The target is a CBS domain-containing protein.

Target sequence: MTTSYDASGVHPVLGVDAGTTTLREADHLVRALASTLALPPGTVACTHLIRTDARRGTAVSLELPDHASAANAWRHLTESEPPPGHREAAAHAAAEHTARRSGRAVLFPGAEHLTGTIPLSDLLELTAIDRVTVVGATSGELPAPTTPVHTQNHVRPEWRDGELVLALVPAVGNTLAPFEVPNPTPCCADHP

Starting binder sequence: GIRVIELNEREISYIAELFDIDDFEDLIRKVVRIFRRPLPGEDIRIEIRDKNGRFIYIADFEPR

Folding the sequences together gives this model.
């Protein structure tokens, strides 16, 4: 497990490359780290796609509320001889998260409210999500605040230009669902 | 009725990157699965446009 520590922002950010390859593996890593490090409320944890010559997989970033927690976690996670490209991947994840430029958030303030079906206004008022976009819509009209959002217990907003943004898609009955679906099945499991 | 799904190059690139897809036919299959799931009983039309509004791709898909 390879880590990088970025203390340049208001809150310290750890970048972590544990050799994961998929977003699902990265999601599980975030949950495992949250448990083993007892990450406090207010933690923002993101996943990052890594696509370099030396590394093709995923890394995670952890924004912690204080430097002592971040330094302690960093000491427990650092590997002495990282595989090629893993140090750069961990550093990239930390830098992108710190700059609010990229990162797909798995943990964020208010995420516990995103269960079942909730109105769009609740999603925006009760969580750290700053804005929504609707992918595939035929017009630029903003959805009504009362529009139901079917969260499916799988909501992954992303850092984009300083904002935490959730991508939604049109659903039956003029409702909305997250663009990203939970746990995609392997091709063989989809046989009719 | 038919549900029109309008996508631009940025959205298509995002999907390709997120799911690590480098083949256009595989990308279209993934797009159909993404938009089919919340619209299971509807005919869908996938429209992909470049930054100038010209069609890169357009096709209709019936529900299964």
């Amino acid at each position: 497990m390879t880590t990088s520590y970025d203390a340049s922002g208001v809150h310290p950010v750890l970048g972590v490359d544990a050799g994961t390859t998929t977003l699902r593996e990265a999601d599980h890593l975030v949950r495992a780290l949250a448990s083993t490090l007892a990450l406090p409320p207010g933690t923002v944890a993101c996943t990052h796609l890594i696509r370099t010559d030396a590394r093709r997989g995923t890394a995670v970033s952890l924004e912690l509320p204080d430097h002592a927690s971040a330094a302690n976690a960093w000491r427990h996670l650092t590997e002495s001889e990282p595989p090629p490209g893993h140090r750069e991947a961990a550093a990239h994840a930390a830098a992108e998260h710190t700059a609010r430029r990229s990162g797909r958030a798995v943990l964020f303030p208010g995420a516990e409210h995103l269960t079942g079906t909730i109105p769009l206004s609740d999603l925006l008022e009760l969580t750290a999500i700053d804005r929504v976009t609707v992918v595939g819509a035929t017009s630029g009209e903003l959805p009504a605040p009362t529009t139901p959002v079917h969260t499916q217990n799988h909501v992954r907003p992303e850092w984009r230009d300083g904002e935490l943004v959730l991508a939604l898609v049109p659903a039956v009955g003029n409702t909305l669902a997250p663009f990203e679906v939970p746990n995609p099945t392997p091709c063989c499991a989809d046989h009719p | 009725g038919i549900r029109v799904i309008e996508l631009n190059e940025r959205e298509i690139s995002y999907i390709a990157e997120l799911f690590d897809i480098d083949d256009f036919e595989d990308l279209i299959r993934k797009v159909v699965r993404i938009f089919r799931r919340p619209l299971p009983g509807e005919d869908i039309r996938i429209e992909i446009r470049d930054k100038n509004g010209r069609f890169i791709y357009i096709a209709d898909f019936e529900p299964r």

Every structure and outcome here is computed rather than measured, with each effect judged from a model's assessment of the predicted interface.

Q: How does the starting binder respond to E6R+Y14K+D20E?

A: Predicted binding is far weaker, and the complex cannot be modelled reliably. Originally, binder E6 makes a backbone hydrogen bond with target G136, Y14 hydrogen-bonds to target E158, and D20 forms salt bridges with target R51 and R56. Any of the edits could be responsible.

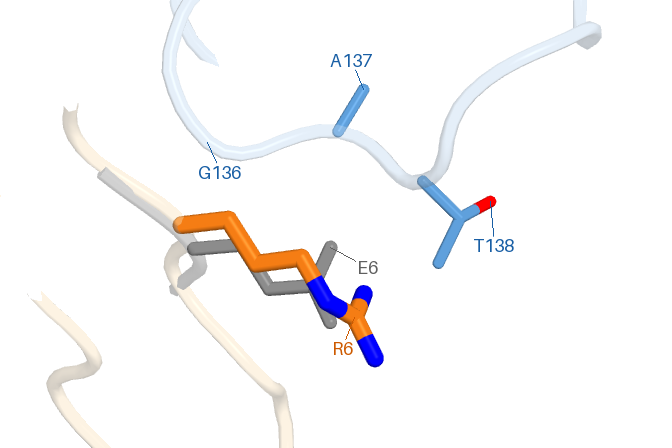
E6R is shown near target G136, A137 and T138, with the old side chain gray, the new one orange and target residues blue. The close-ups each come from a single predicted structure, whose polar contacts are dashed; the discussion ignores those that don't recur across predictions.

Q: What happens with the loop edits L39Y+E42Y?

A: Predicted affinity is much lower. Binder L39 rests against target A171 and V172, while E42 only grazes V172. Aromatic rings may be too bulky here, though the variant has no trustworthy pose to show it.

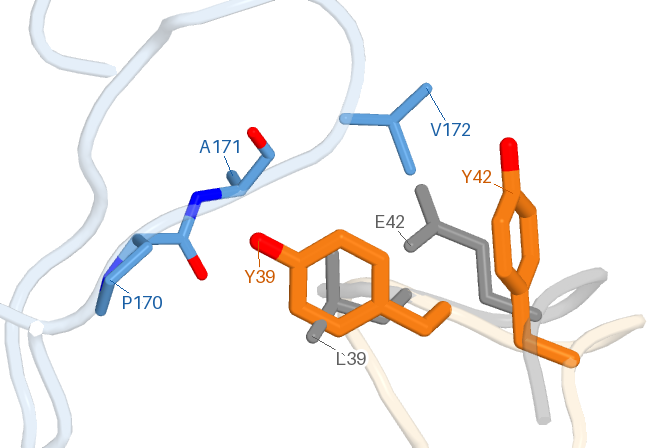
L39Y+E42Y is shown beside target P170, A171 and V172.

Q: How does I15Y+D20L+F35L fare?

A: It is expected to be a far weaker binder, with an uncertain placement. In the starting design, binder I15 touches target F179, and F35 covers target V135, G136 and V169. The variant reshapes both hydrophobic contacts and removes the charge of D20, so the causes cannot be separated.

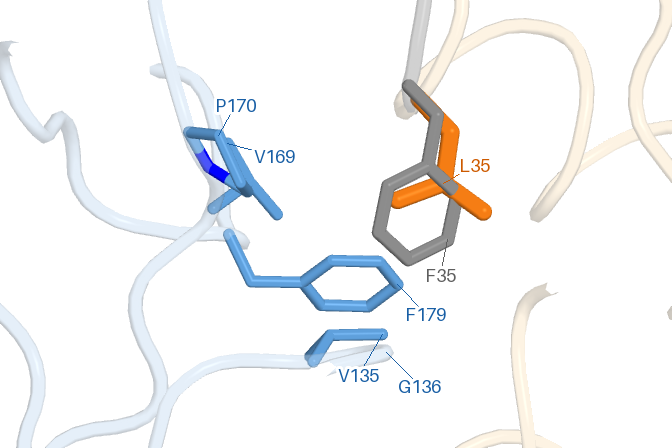
F35L is shown with target V135, G136, V169 and F179.

Q: What does E11K+L18D do in the first helix?

A: The predicted effect is strongly negative, and no dependable pose emerges. Binder E11 lies against target V135, and L18 against target L23 and F179. Burying aspartate among those nonpolar groups is plausibly costly, but the charge reversal at 11 may also contribute.

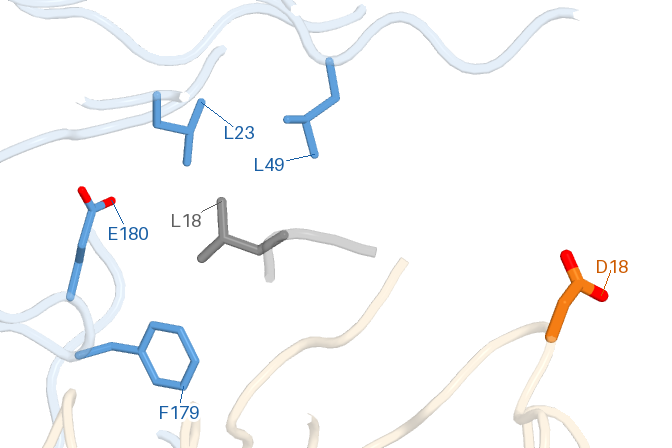
L18D, laid onto the earlier pose, is shown near target L23, L49 and F179.

Q: And I15F alone, in the same helix?

A: Predicted binding is much weaker, with no clear docking arrangement. Binder I15 sits against target F179, and phenylalanine keeps its hydrophobic character while changing size and shape. Since the tyrosine variant also suffered, this space probably accommodates a ring poorly.

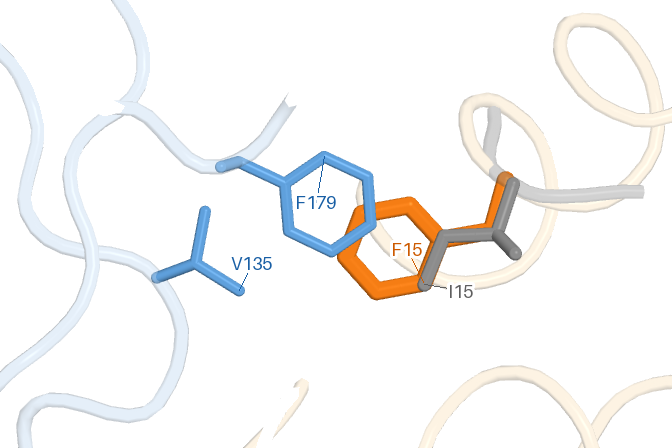
I15F is shown beside target V135 and F179.

Q: What follows from V4A+D20Q?

A: Predicted affinity falls steeply, and the binder's position becomes uncertain. Alanine offers less surface than binder V4 for contact with target T138, and neutral glutamine cannot make salt bridges with target R51 and R56. Either loss might matter.

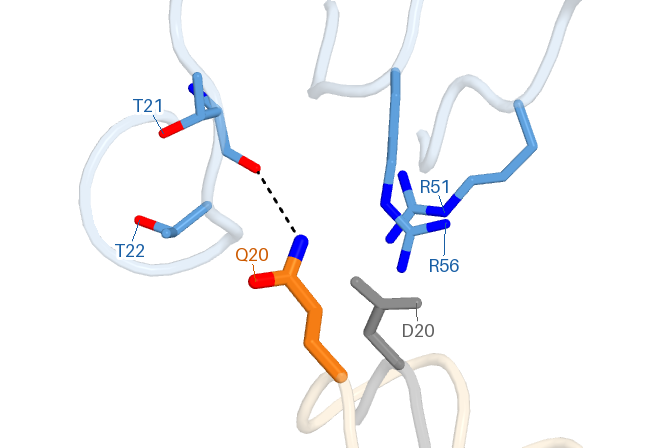
D20Q is shown near target R51 and R56.

Q: How does I5T+Y14G compare with the starting design?

A: It is expected to bind far more weakly and cannot be placed with confidence. Threonine adds polarity where binder I5 meets target G136. Glycine removes the side chain that reaches target E158 and F179, and may also loosen the first helix.

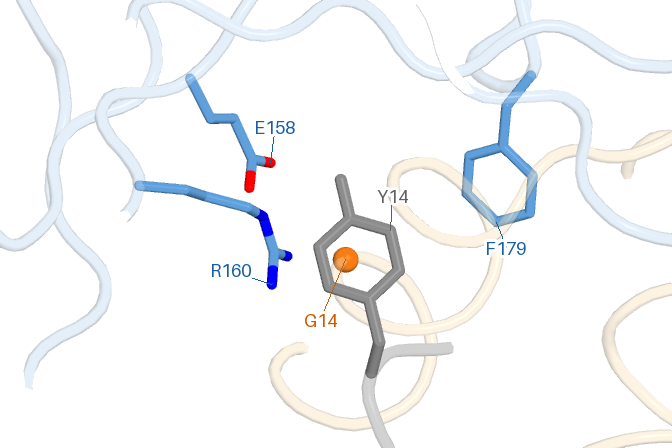
Y14G, laid onto the earlier pose, is shown with target E158, R160 and F179.

Q: What about I5H, in the first strand?

A: The predicted effect is large and negative, leaving no reliable pose. Histidine puts a polar ring where binder I5 lies against target G136. Together with the threonine variant, this suggests that the position prefers an aliphatic side chain.

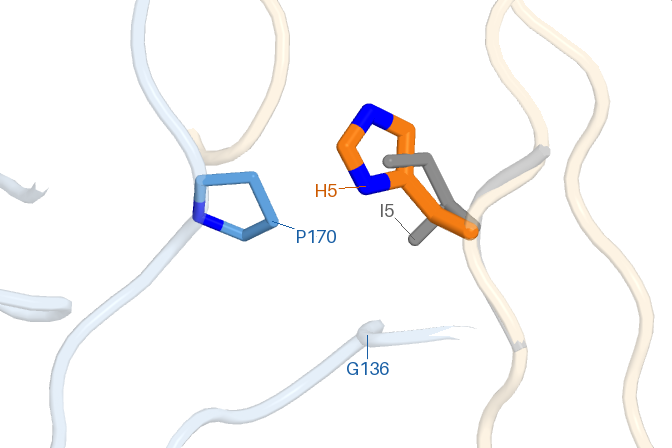
I5H, laid onto the earlier pose, is shown near target G136 and P170.

Q: What comes of Y14R+F19Y in the first helix?

A: Predicted binding is stronger, and this variant becomes the running best. Binder R14 forms a salt bridge with target E158, replacing tyrosine's hydrogen bond and its packing on E158 and F179. Y19 only brushes target F179, E180 and V181, whereas F19 rested on F179. Elsewhere, binder L39 gains target P170 and F35 loses target G136. The charge pair is a plausible cause, but it is not isolated, and the earlier variant containing lysine at 14 did poorly.

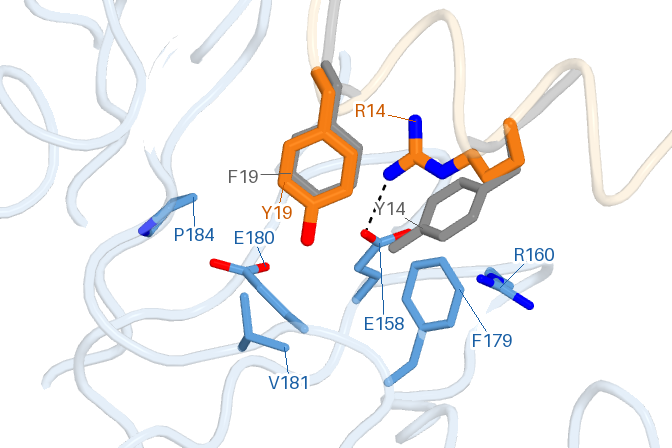
Y14R+F19Y is shown with target E158, F179, E180 and V181.

Q: How does the running best take R14P+L39K?

A: Predicted affinity is far lower, with no credible pose. Proline removes the salt bridge to target E158 and tends to disrupt helices. Lysine brings a charge to where binder L39 meets nonpolar target P170, A171 and V172. Both could hurt.

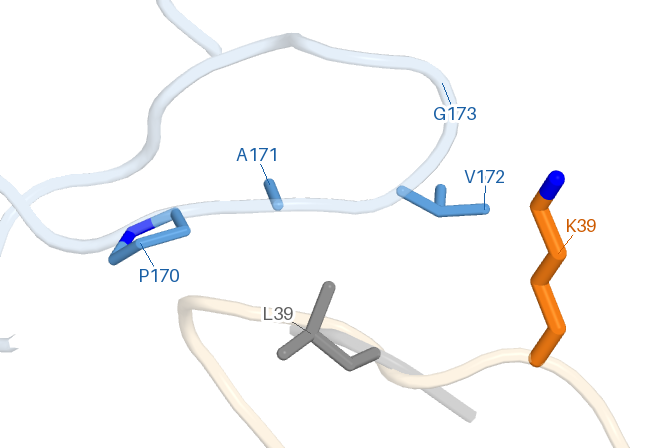
L39K, laid onto the earlier pose, is shown beside target P170, A171 and V172.

Q: What is the result of P38A+D43I+Y57F?

A: The variant is expected to be a weaker binder. In the binder's loop, A38 keeps proline's contact with target A171 and its backbone hydrogen bond with target V172. Positions 43 and 57 have no lasting target contact before or after. The contacts do not explain the decline, though the loop may miss proline's rigidity.

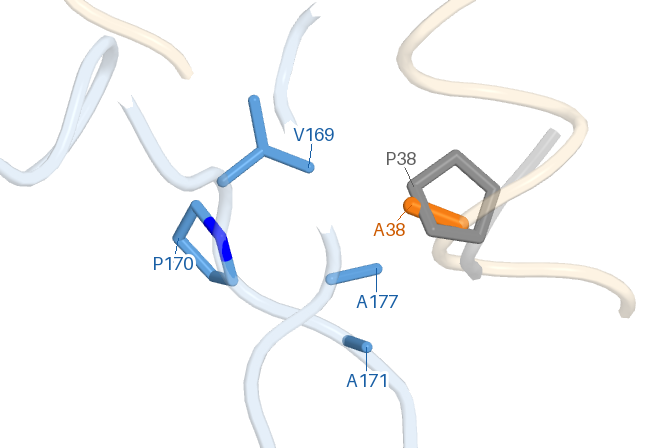
P38A is shown with target V169, P170, A171 and A177.

Q: Where does V4I+D20F+D26A lead?

A: Predicted binding is far weaker. Binder I4 still touches target T138, and position 26 stays clear of the target. F20 leans on target R51, but the salt bridges with R51 and R56 are gone. That loss is the likeliest cause, although aspartate's length may matter too, since the variant containing glutamate also suffered.

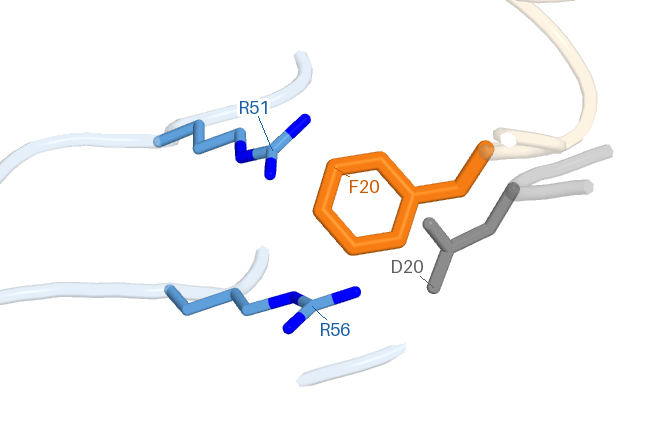
D20F is shown beside target R51 and R56.

Q: What does the loop edit P38R do alone?

A: Predicted affinity is lower. Binder R38 retains the contacts with target A171 and V172, adds packing on V169 and A177, and hydrogen-bonds to Q152 and the backbone of P178 and E180. These additions do not account for the outcome. As with alanine, losing proline's constraint on the loop may be the cost.

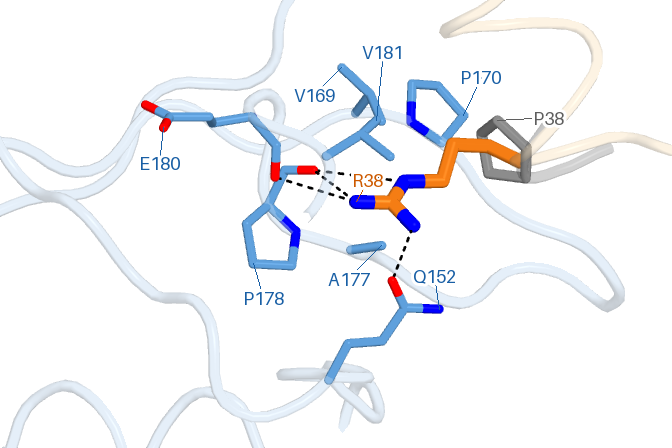
P38R is shown among target Q152, V169, A177, P178 and E180.

Q: How does L7I+F35L+E42K turn out?

A: Its predicted effect is strongly negative, and the pose is unresolved. Binder L7 and E42 only skim the target in the running best, whereas F35 sits against target V135 and V169. Leucine may underfill that space, consistent with the earlier variant containing F35L, but neither isolates the edit.

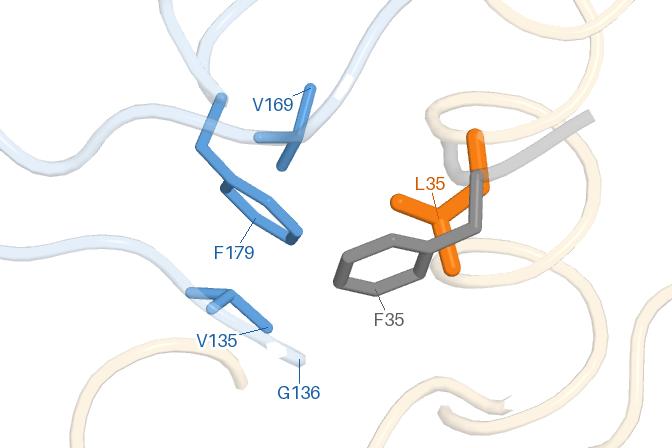
F35L is shown near target V135, G136, V169 and F179.

Q: What happens with E6D+R33E+R64N?

A: Predicted affinity is higher, and these edits join the running best. Binder D6 preserves the backbone hydrogen bond with target G136 and the contact with T138. E33, in the second helix, now grazes target V181, while position 64 stays out of contact. Binder F35 also regains target G136. The binder becomes more negative overall, but these small contact changes single out no edit.

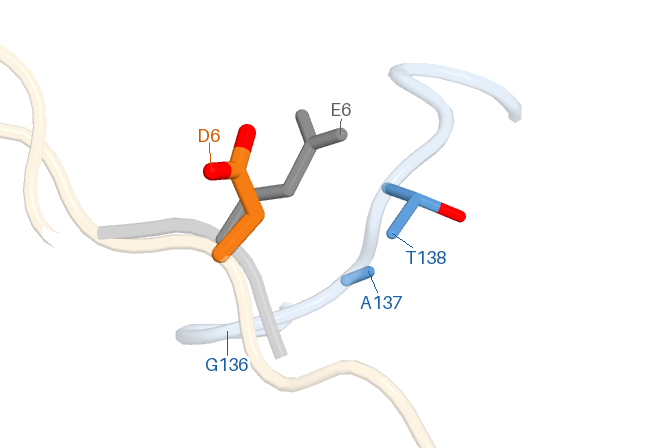
E6D is shown with target G136, A137 and T138.

Q: What does E17M do in the first helix?

A: Predicted binding is weaker. Binder M17 lies against target L49 just as glutamate did, and Y19 gains a hydrogen bond to the backbone of target V181. The contacts leave the decline unexplained, but a hydrophobic neighbor evidently need not call for a hydrophobic residue.

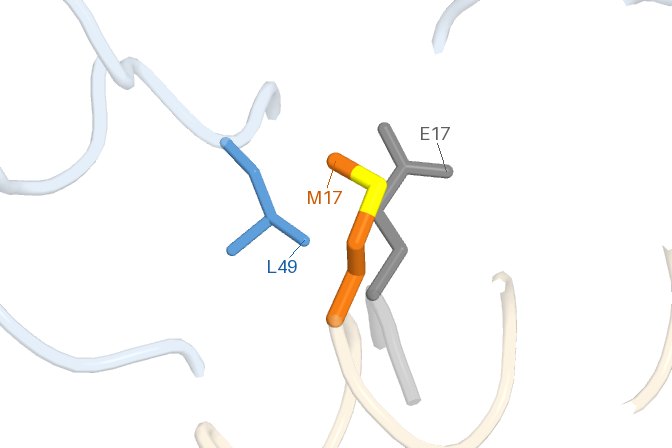
E17M is shown beside target L49.

Q: And I34L, in the second helix?

A: This variant is expected to be a much weaker binder. Binder L34 keeps target F179 and adds V181, but D6 loses target T138, F35 loses target G136, and R14 comes close to the like-charged target R160. Moving the side chain's branch point may shift how the whole binder sits.

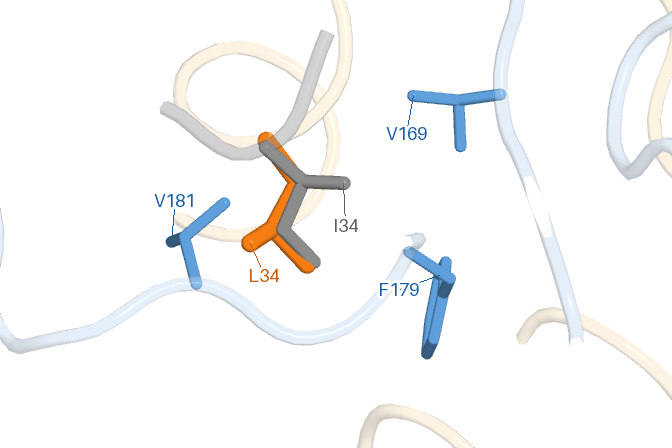
I34L is shown with target V169, F179 and V181.

Q: What is the effect of K30M, in the same helix?

A: The predicted effect is positive, and the edit is kept. Binder K30 had no persistent target contact, whereas M30 settles against target V181 and P184. Binder Y19 gains P184 and a hydrogen bond to the V181 backbone, and I21 reaches target C187, although D6 loses target T138 and P38 loses target V169. Methionine's flexible, nonpolar side chain probably helps seat this target loop.

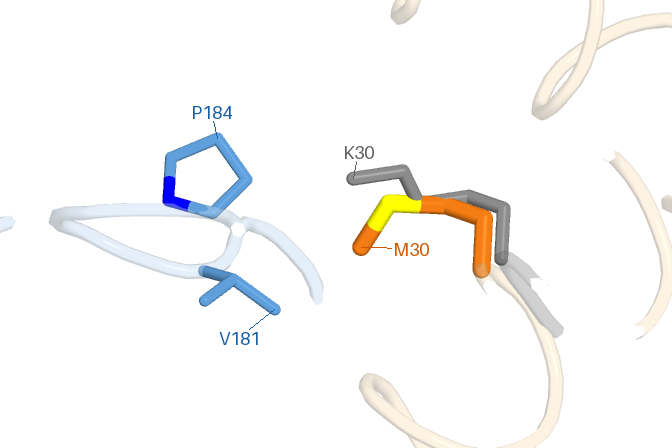
K30M is shown beside target V181 and P184.

That variant is the overall best, carrying E6D+Y14R+F19Y+K30M+R33E+R64N. Its interface is confidently modelled, and its predicted binding is far stronger than the starting design's.

Final binder sequence: GIRVIDLNEREISRIAELYDIDDFEDLIRMVVEIFRRPLPGEDIRIEIRDKNGRFIYIADFEPN

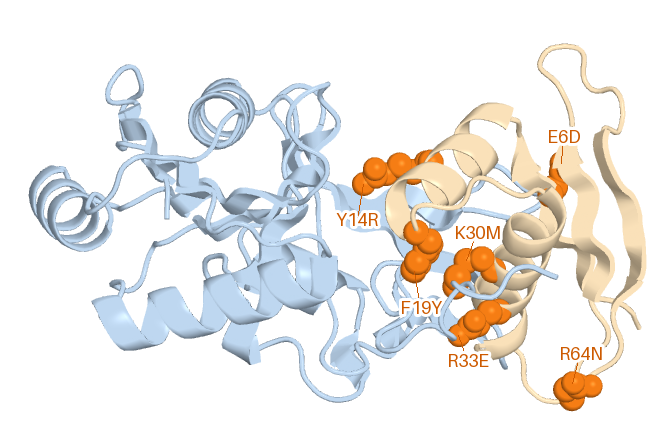
The final complex is shown with the target pale blue, the binder pale orange and side chains that differ from the start as orange spheres.

For this target, the predictions favor closely fitted hydrophobic side chains: binder I15, L18 and I34 around target F179, F35 against target V135 and V169, and I5 beside target G136. Binder positions 6 and 38 supply backbone hydrogen bonds to target G136 and V172, with proline preferred at 38 and L39 alongside it. Charge pairing appears useful where binder D20 meets target R51 and R56, and binder R14 meets target E158. The target loop from V181 to C187 suits methionine at binder position 30, with Y19 and E33 supplying hydrogen bonds.

The clearest things to avoid, judging by single edits, are histidine at binder position 5, phenylalanine at 15, methionine at 17, leucine at 34 and arginine at 38. Replacing D20, L18, F35 or L39 also looks risky, though that evidence comes from combined edits. Extra contacts alone do not ensure higher predicted affinity.